# Fitting a minibinder to a staphylococcal YdhK protein

The surface this binder covers is made mostly of loops, where methionines and prolines sit among histidines and charged side chains. It belongs to a YdhK family protein from Staphylococcus, possibly a single domain of it. The binder is a helical, 63-residue miniprotein.

Target sequence: MKHNDESKVPEDMTSTNEGEFKVGDKVTITAGHMPGMKGAEATVKGAYKTYAYVVSYKPTNGNEKVSNHKWVVNEEIKDAPKDGFSKGDTVKLEANHMSGMKGATANIDNVKKTTVYVVDYKSKDNGKIIKNHKWMTGNELKAR

Starting binder: MEEKLDRVGKKLKKYQGASHYVNIAKNYIRKGKKKELIEYLDEAAESYPDYYLIISIILKALR

This is the structural model for those sequences.
């Protein structure tokens, strides 16, 4: 069973072809959120129109705040309005990208109405394929 | 052991979420629960694939 919230795209996401990249595109990641990510070869697995957020939150299983996490999307936040949240809002995360994220209270540090992408990428550090990474924005990808 | 985890934490500090896992690891070590920590980290690497490399670096420091 594929009942793993970390690997699933929220059911109410809106697929789009309006962004710079399309499913199947070969891209290079220019962001370095994770070790081995910057410069990695990647394949676009999904493209969705949403509000993307930078968030700060205290994990439910930890004492230290995670600051300026990129990215969670509107559909991953409890009671999200269709026109999105604003910088400074306090929200409850339904996203579960890391242990202790789901259910945490978060602050919205920044918001972009944009296309977000799910990618598979090959880690520059060890060659391991990271599948279905959520989320990249178009600014964080470059045509390969 | 905790000194190794401090060095790992400093090396990885710029990556989002890395401090979270390092701090969990330090807490287990302070409680003398190294075996339980290894089990937790193995499970976390399966559950949160984006953190596999960070978790692997922590595991290496434990061995």
């Amino acid at each position: 069973m594929k009942h793993n919230d970390e690997s699933k795209v929220p059911e109410d996401m809106t697929s789009t072809n309006e962004g710079e990249f399309k499913v199947g595109d070969k891209v290079t990641i220019t962001a370095g959120h994770m070790p081995g990510m910057k410069g990695a070869e990647a394949t676009v697995k999904g493209a969705y129109k949403t509000y993307a957020y930078v968030v700060s939150y205290k994990p439910t299983n930890g004492n230290e705040k995670v600051s300026n996490h990129k990215w969670v999307v509107n559909e991953e936040i409890k009671d999200a309005p269709k026109d999105g949240f604003s910088k400074g809002d306090t929200v409850k995360l339904e996203a579960n990208h890391m242990s202790g994220m789901k259910g945490a209270t978060a602050n919205i540090d920044n918001v972009k109405k944009t296309t977000v992408y799910v990618v598979d990428y090959k880690s520059k550090d060890n060659g391991k394929i990271i599948k279905n990474h959520k989320w990249m924005t178009g600014n964080e990808l470059k045509a390969r | 052991m905790e000194e190794k985890l401090d060095r790992v934490g400093k090396k990885l500090k710029k990556y989002q979420g890395a401090s979270h896992y390092v701090n969990i690891a330090k807490n287990y070590i302070r409680k003398g629960k190294k075996k339980e920590l290894i089990e937790y980290l193995d499970e976390a690497a399966e559950s949160y694939p984006d953190y596999y490399l960070i978790i692997s670096i922590i595991l290496k420091a434990l061995r």

Every structure and outcome here comes from computation, with nothing measured at the bench. Mutations are always in the binder, and each variant is built from and compared with the best design so far.

## Helices 3 and 4

Problem: What do Y40F in helix 3 and L53Q in helix 4 do to the starting design?

Solution: The variant outperforms it in silico, and both mutations are kept. Q53 still packs against target P35 and D125, as leucine did, and adds a hydrogen bond to D125. F40 loses tyrosine's bond to target S99, and binder H20 and Y21 also lose bonds to that side chain. The new bond may explain the gain, though neither mutation is tested alone.

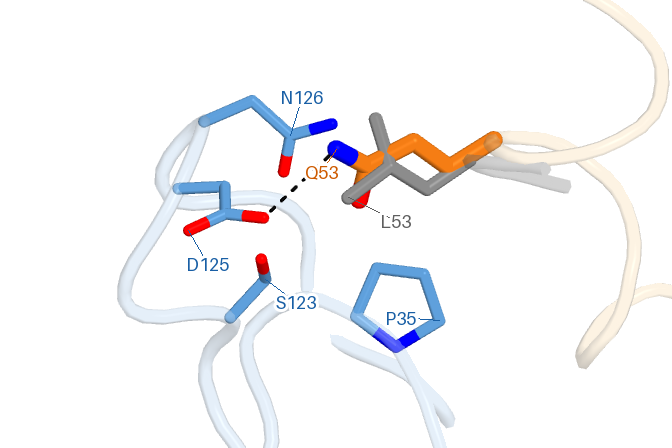
L53Q near target P35 and D125, with the old side chain gray, the new one orange and target residues blue. These views use one predicted model apiece and draw its polar contacts as dashes; the text goes by what most predictions agree on, which may be fewer bonds.

Problem: How does P49N, at the start of helix 4, fare?

Solution: It scores below the best design so far. Proline rests against target N4, whereas asparagine only grazes target E6, I130 and K131. The ring probably provides both packing and a rigid start to the helix.

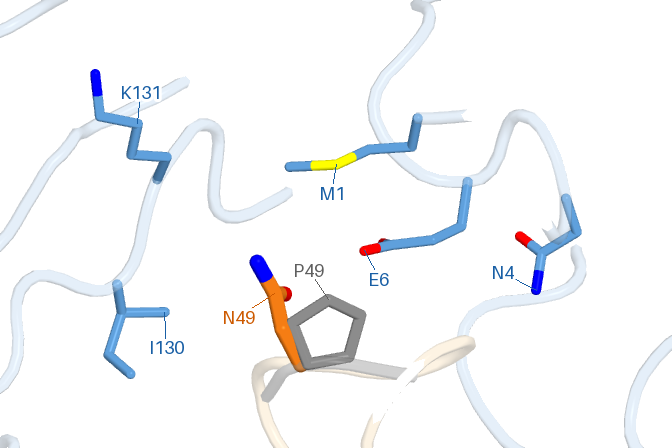
P49N with target N4, E6, I130 and K131.

## The edges of helices 2 and 4

Problem: Does I24V in helix 2 make a difference?

Solution: The two designs score about level, so I24 stays. Either side chain merely brushes target N61, leaving little contact to lose.

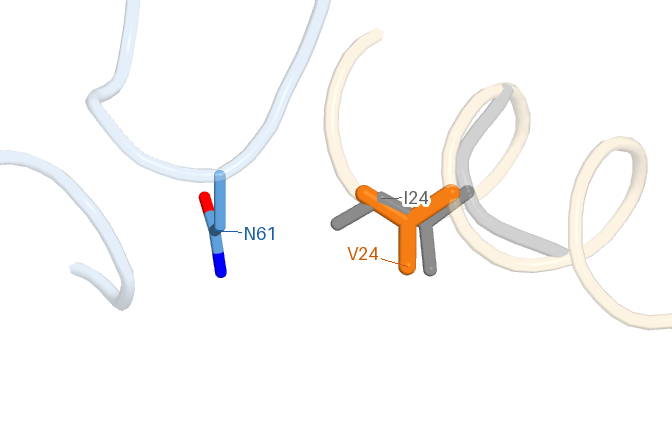
I24V beside target N61.

Problem: What if I24V is joined by Y52F in helix 4?

Solution: The result is again roughly a tie, and neither is kept. V24 still skims target N61, and F52 lies against target K128 as tyrosine did, suggesting that the hydroxyl contributes little.

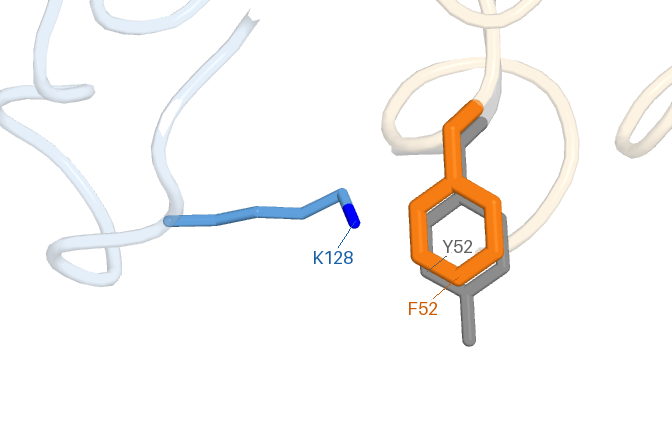
Y52F beside target K128.

## Around the target's methionine loops

Problem: What comes of pairing Y21F in helix 2 with Q53A?

Solution: The pair underperforms in silico. F21 keeps its packing on target M98 and S99 but cannot hydrogen-bond to the S99 backbone. A53 retains target P35 and loses D125. Binder H20 also stops packing on target N61, while binder D50 gains a bond to target Y121. The missing polar groups plausibly outweigh that gain.

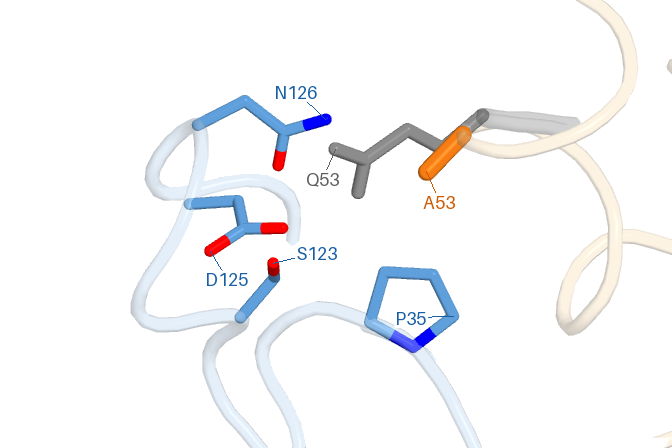
Q53A with target P35 and D125.

Problem: How does the bulkier D50Y fare in helix 4?

Solution: It scores below the best design so far. Aspartate hydrogen-bonds to target H133; tyrosine instead packs on target M34, H69, K70, H97 and H133 and bonds to the K70 backbone. Neighboring binder residues gain contacts too, but binder Q16 loses its hold on target H33 and its bond to H69. The ring seems to win space at Q16's expense.

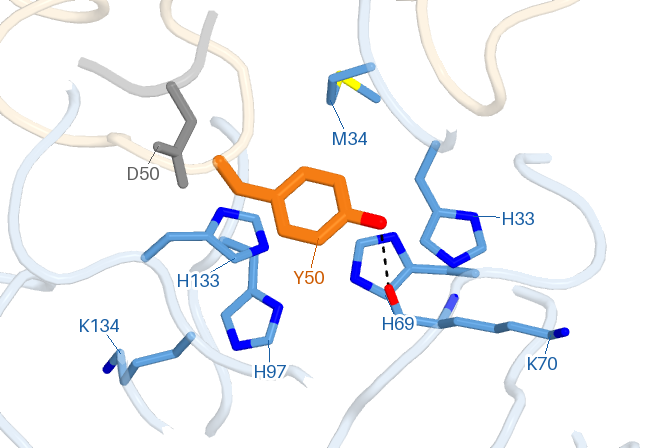
D50Y among target M34, H69, K70, H97 and H133.

Problem: What happens with Y15I, in the loop before helix 2, and I54F in helix 4?

Solution: This variant scores far below the best design so far, with no reliable binding pose predicted. Y15 normally covers target M34 and P35, and I54 also meets P35. Swapping aromatic and branched shapes may spoil the fit around that proline.

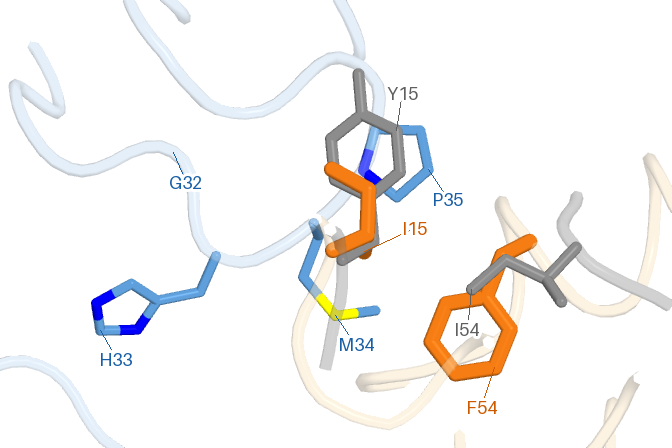
Y15I and I54F near target M34 and P35.

## Helix 2 and the loop before it

Problem: What is the effect of H20M in helix 2 together with F40S?

Solution: They underperform heavily in silico, leaving the binder's placement uncertain. H20 packs on target P59, N61 and M98 and hydrogen-bonds to N61 and the S99 backbone, bonds that methionine is poorly equipped to replace. F40 hardly reaches the target, but shrinking it could unsettle the binder's fold.

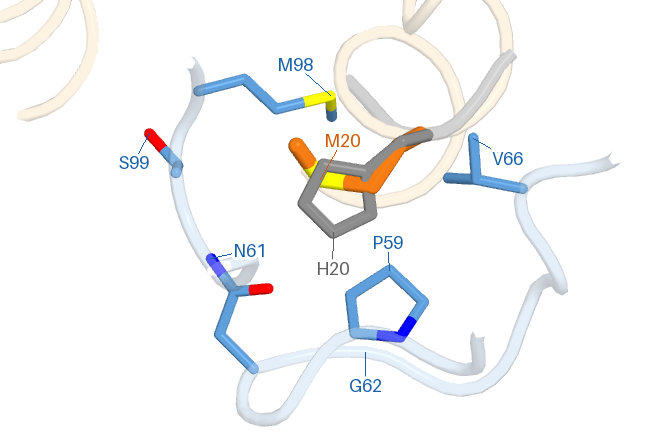
H20M near target P59, N61, M98 and S99.

Problem: How do two arginines, Q16R in the loop and Q53R in helix 4, compare?

Solution: They score below the best design so far. R16 keeps the bonds to the target's H33 and K70 backbones and picks up M34, but loses the H69 bond and K70 packing. R53 stays on target P35 and forms a salt bridge with D125 in place of glutamine's hydrogen bond. That charge pair apparently cannot offset the losses.

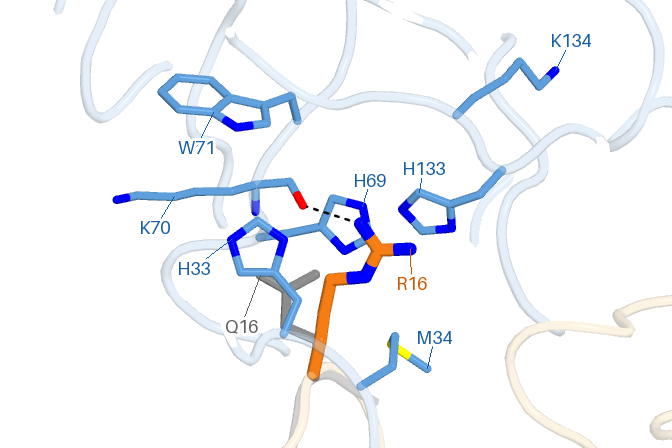
Q16R with target H33, M34, H69 and K70.

Problem: What about the adjacent mutations H20W and Y21Q?

Solution: The variant falls far below the best design so far in silico and has no dependable pose. H20 and Y21 both pack on target M98 and bond to the S99 backbone. Tryptophan may be too large for this spot, and glutamine lacks tyrosine's broad face.

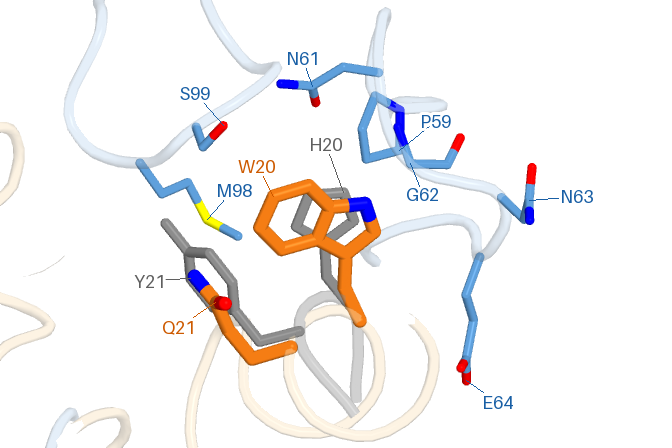
H20W and Y21Q near target P59, N61, M98 and S99.

## Polar and charged contacts

Problem: What follows from N23D in helix 2 plus D50E?

Solution: The pair scores far lower, and the model cannot place the binder with confidence. N23 hydrogen-bonds to target E64, which an aspartate would probably repel. The longer E50 might also disturb the bond to target H133.

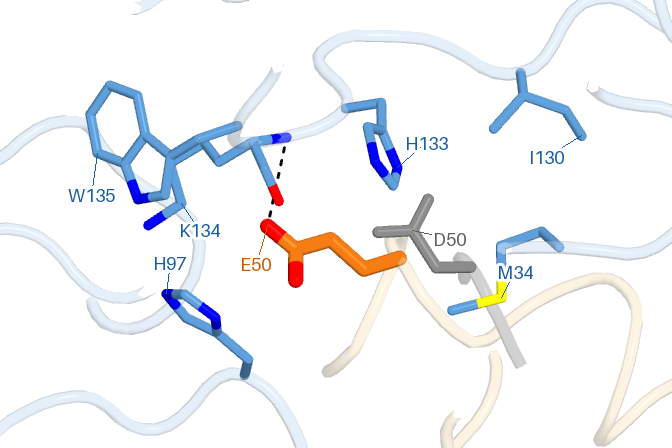
D50E near target H97, I130 and H133.

Problem: How does Y52E fare on its own?

Solution: It outperforms the best design so far in silico and is carried forward. Tyrosine only packed against target K128, whereas glutamate forms a salt bridge with it. Matching the lysine's charge seems more useful than covering it with a ring.

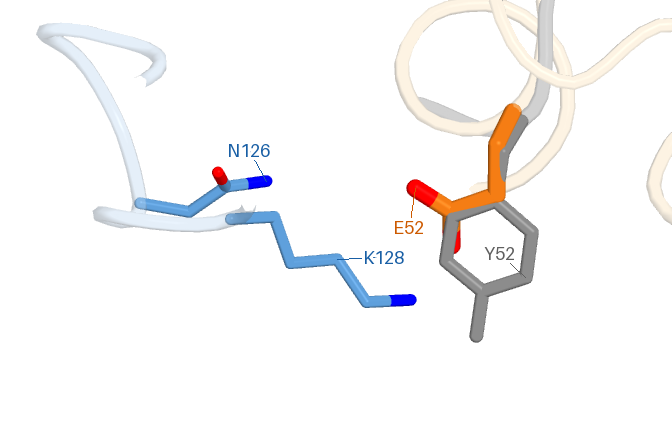
Y52E with target N126 and K128.

Problem: What happens when Q16R is combined with E52R?

Solution: The variant underperforms by a wide margin in silico, with no trustworthy pose. R52 replaces the salt bridge partner of target K128 with a like charge, a probable source of repulsion. Q16R, which alters the residue bonded to target H69, may contribute.

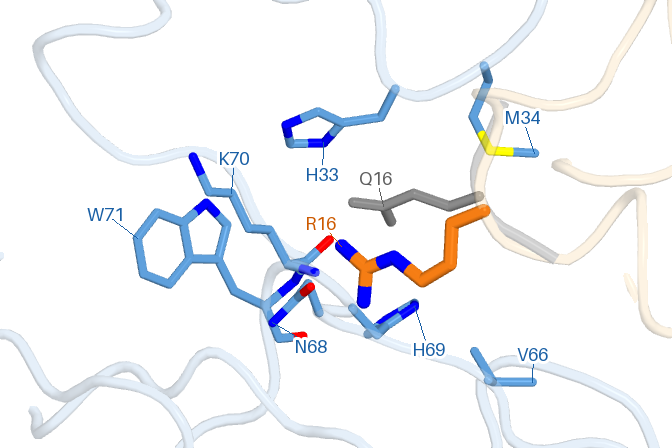
Q16R near target H33, H69 and K70, with the variant laid onto the earlier design's pose.

## The turn into helix 4

Problem: What do S47K, at the end of helix 3, and D50S do together?

Solution: They score above the best design so far, and both are adopted. S47 had no stable target contact, while K47 brushes target residues H3 to E6. S50 keeps aspartate's bond to target H133 and bonds to target E6 through both backbone and side chain. Binder P49 also gains packing on target N4, and binder Q53 a bond to target S123. Making this region less negative may let E6 approach, though the mutations' shares cannot be separated.

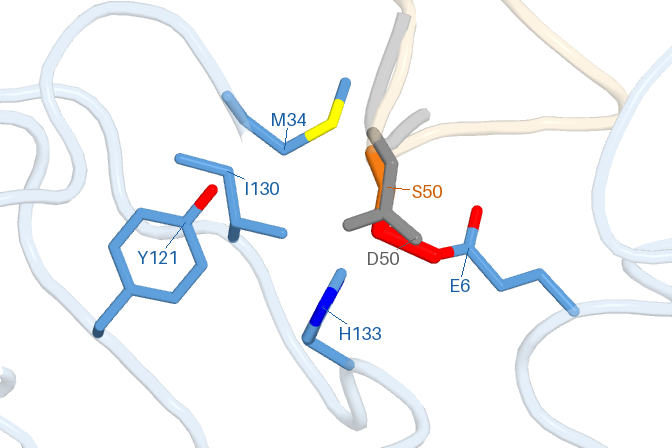
D50S with target E6 and H133.

Problem: What is the result of S50P with E52Q?

Solution: It scores far below the best design so far. Proline packs on target I130 and H133, but with no hydroxyl or backbone NH, it loses serine's bonds to E6 and H133. Neutral Q52 lets go of target K128, and binder P49 leaves target N4. Both polar anchors are gone, which likely explains the drop.

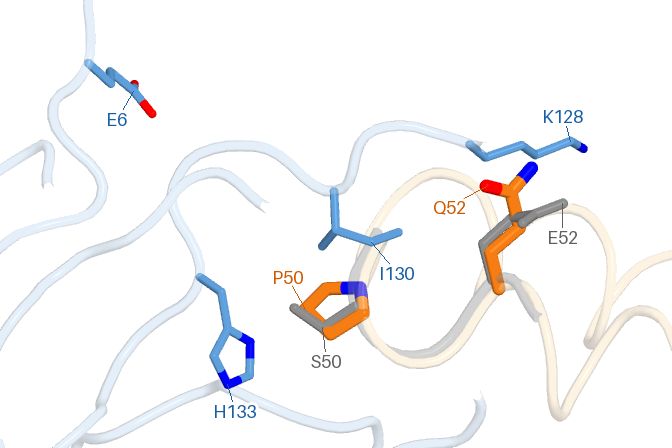
S50P and E52Q with target E6, K128, I130 and H133.

Problem: How does Y48E, in the loop before helix 4, fare?

Solution: It underperforms in silico. Tyrosine lies along target N96, H97, M98 and S99 and hydrogen-bonds to N96. Glutamate keeps only H97, and binder P49 loses target N4. This stretch appears to need the ring's broad surface.

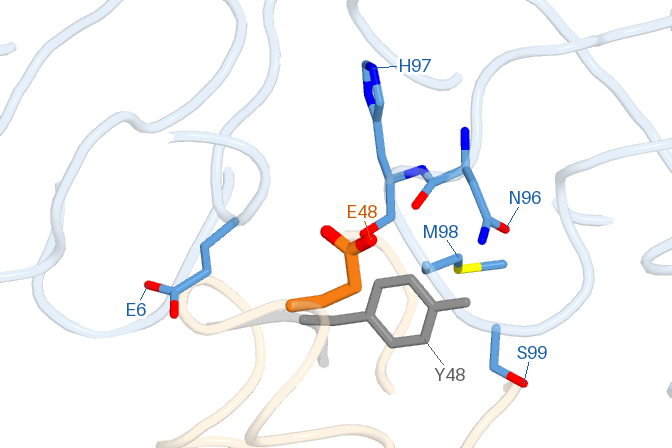
Y48E beside target N96 through S99.

Problem: Does the shorter acid in E52D change things?

Solution: It scores about even, so E52 remains. Aspartate preserves the salt bridge to target K128 and also packs against it, although binder P49 loses target N4. Charge seems to matter more than length here.

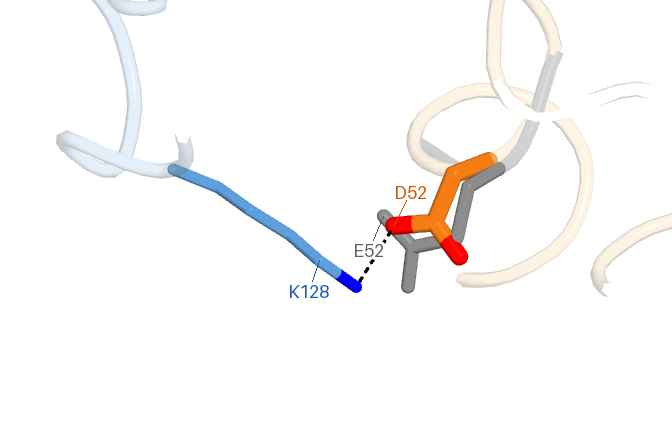
E52D beside target K128.

## The start of helix 2

Problem: What do G17S in the loop and H20I in helix 2 bring?

Solution: The variant scores far below the best design so far. Glycine scarcely meets target M98; serine packs on it and bonds to target H69, while binder Q16 loses its own H69 bond. I20 packs on target P59, V66 and M98 but drops histidine's bonds to N61 and the S99 backbone. Binder Y15 and Y21 gain contacts, apparently too little to compensate. Every variant replacing H20 fares much worse, though each carries a second mutation.

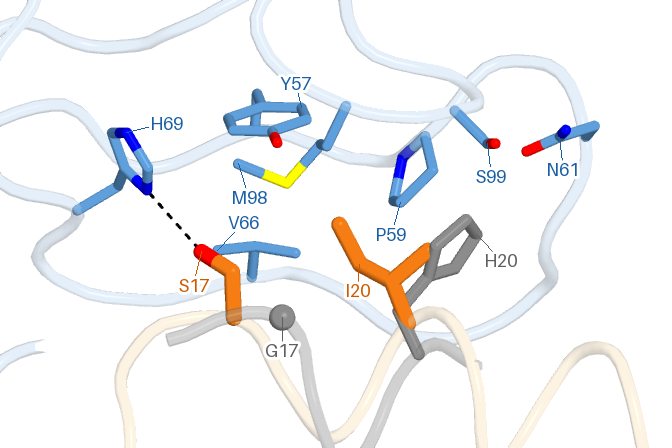
H20I and G17S among target P59, N61, V66, H69 and M98.

## What this target wants

The best design overall carries Y40F, S47K, D50S, Y52E and L53Q, and scores far above the start, with a confidently predicted interface.

Final binder: MEEKLDRVGKKLKKYQGASHYVNIAKNYIRKGKKKELIEFLDEAAEKYPSYEQIISIILKALR

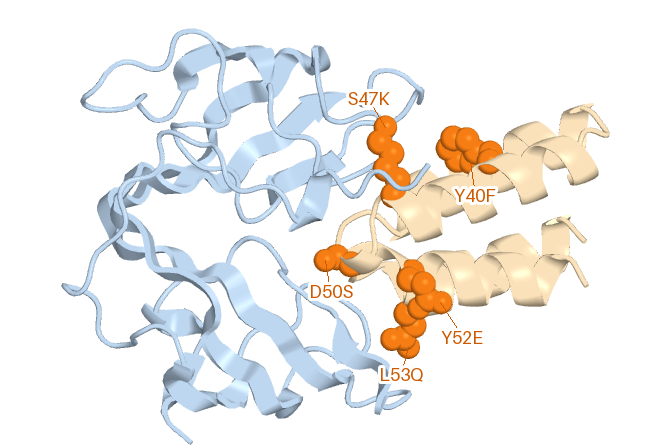
The final complex, with the target pale blue, the binder pale orange and the side chains that differ from the start as orange spheres.

The predictions favor binder rings over the target's methionine loops: Y15 on target M34 and P35, helped by binder I54, and Y21, Y48 and Y51 around target M98. They also favor hydrogen-bonding side chains beside that packing, with binder Q16 at target H33, H69 and K70, H20 at target N61 and S99, and N23 at target E64.

On helix 4, they favor proline at 49, a small polar serine at 50 for target E6 and H133, either acid at 52 for target K128, and glutamine at 53 for target S123 and D125. Binder position 24 accepts isoleucine or valine.

The predictions argue against bulk at 50 and against losing the ring at 48. With less certainty, since these mutations come in pairs, they also disfavor replacing H20 or Q16, putting proline at 50, and setting like charges opposite target E64 or K128.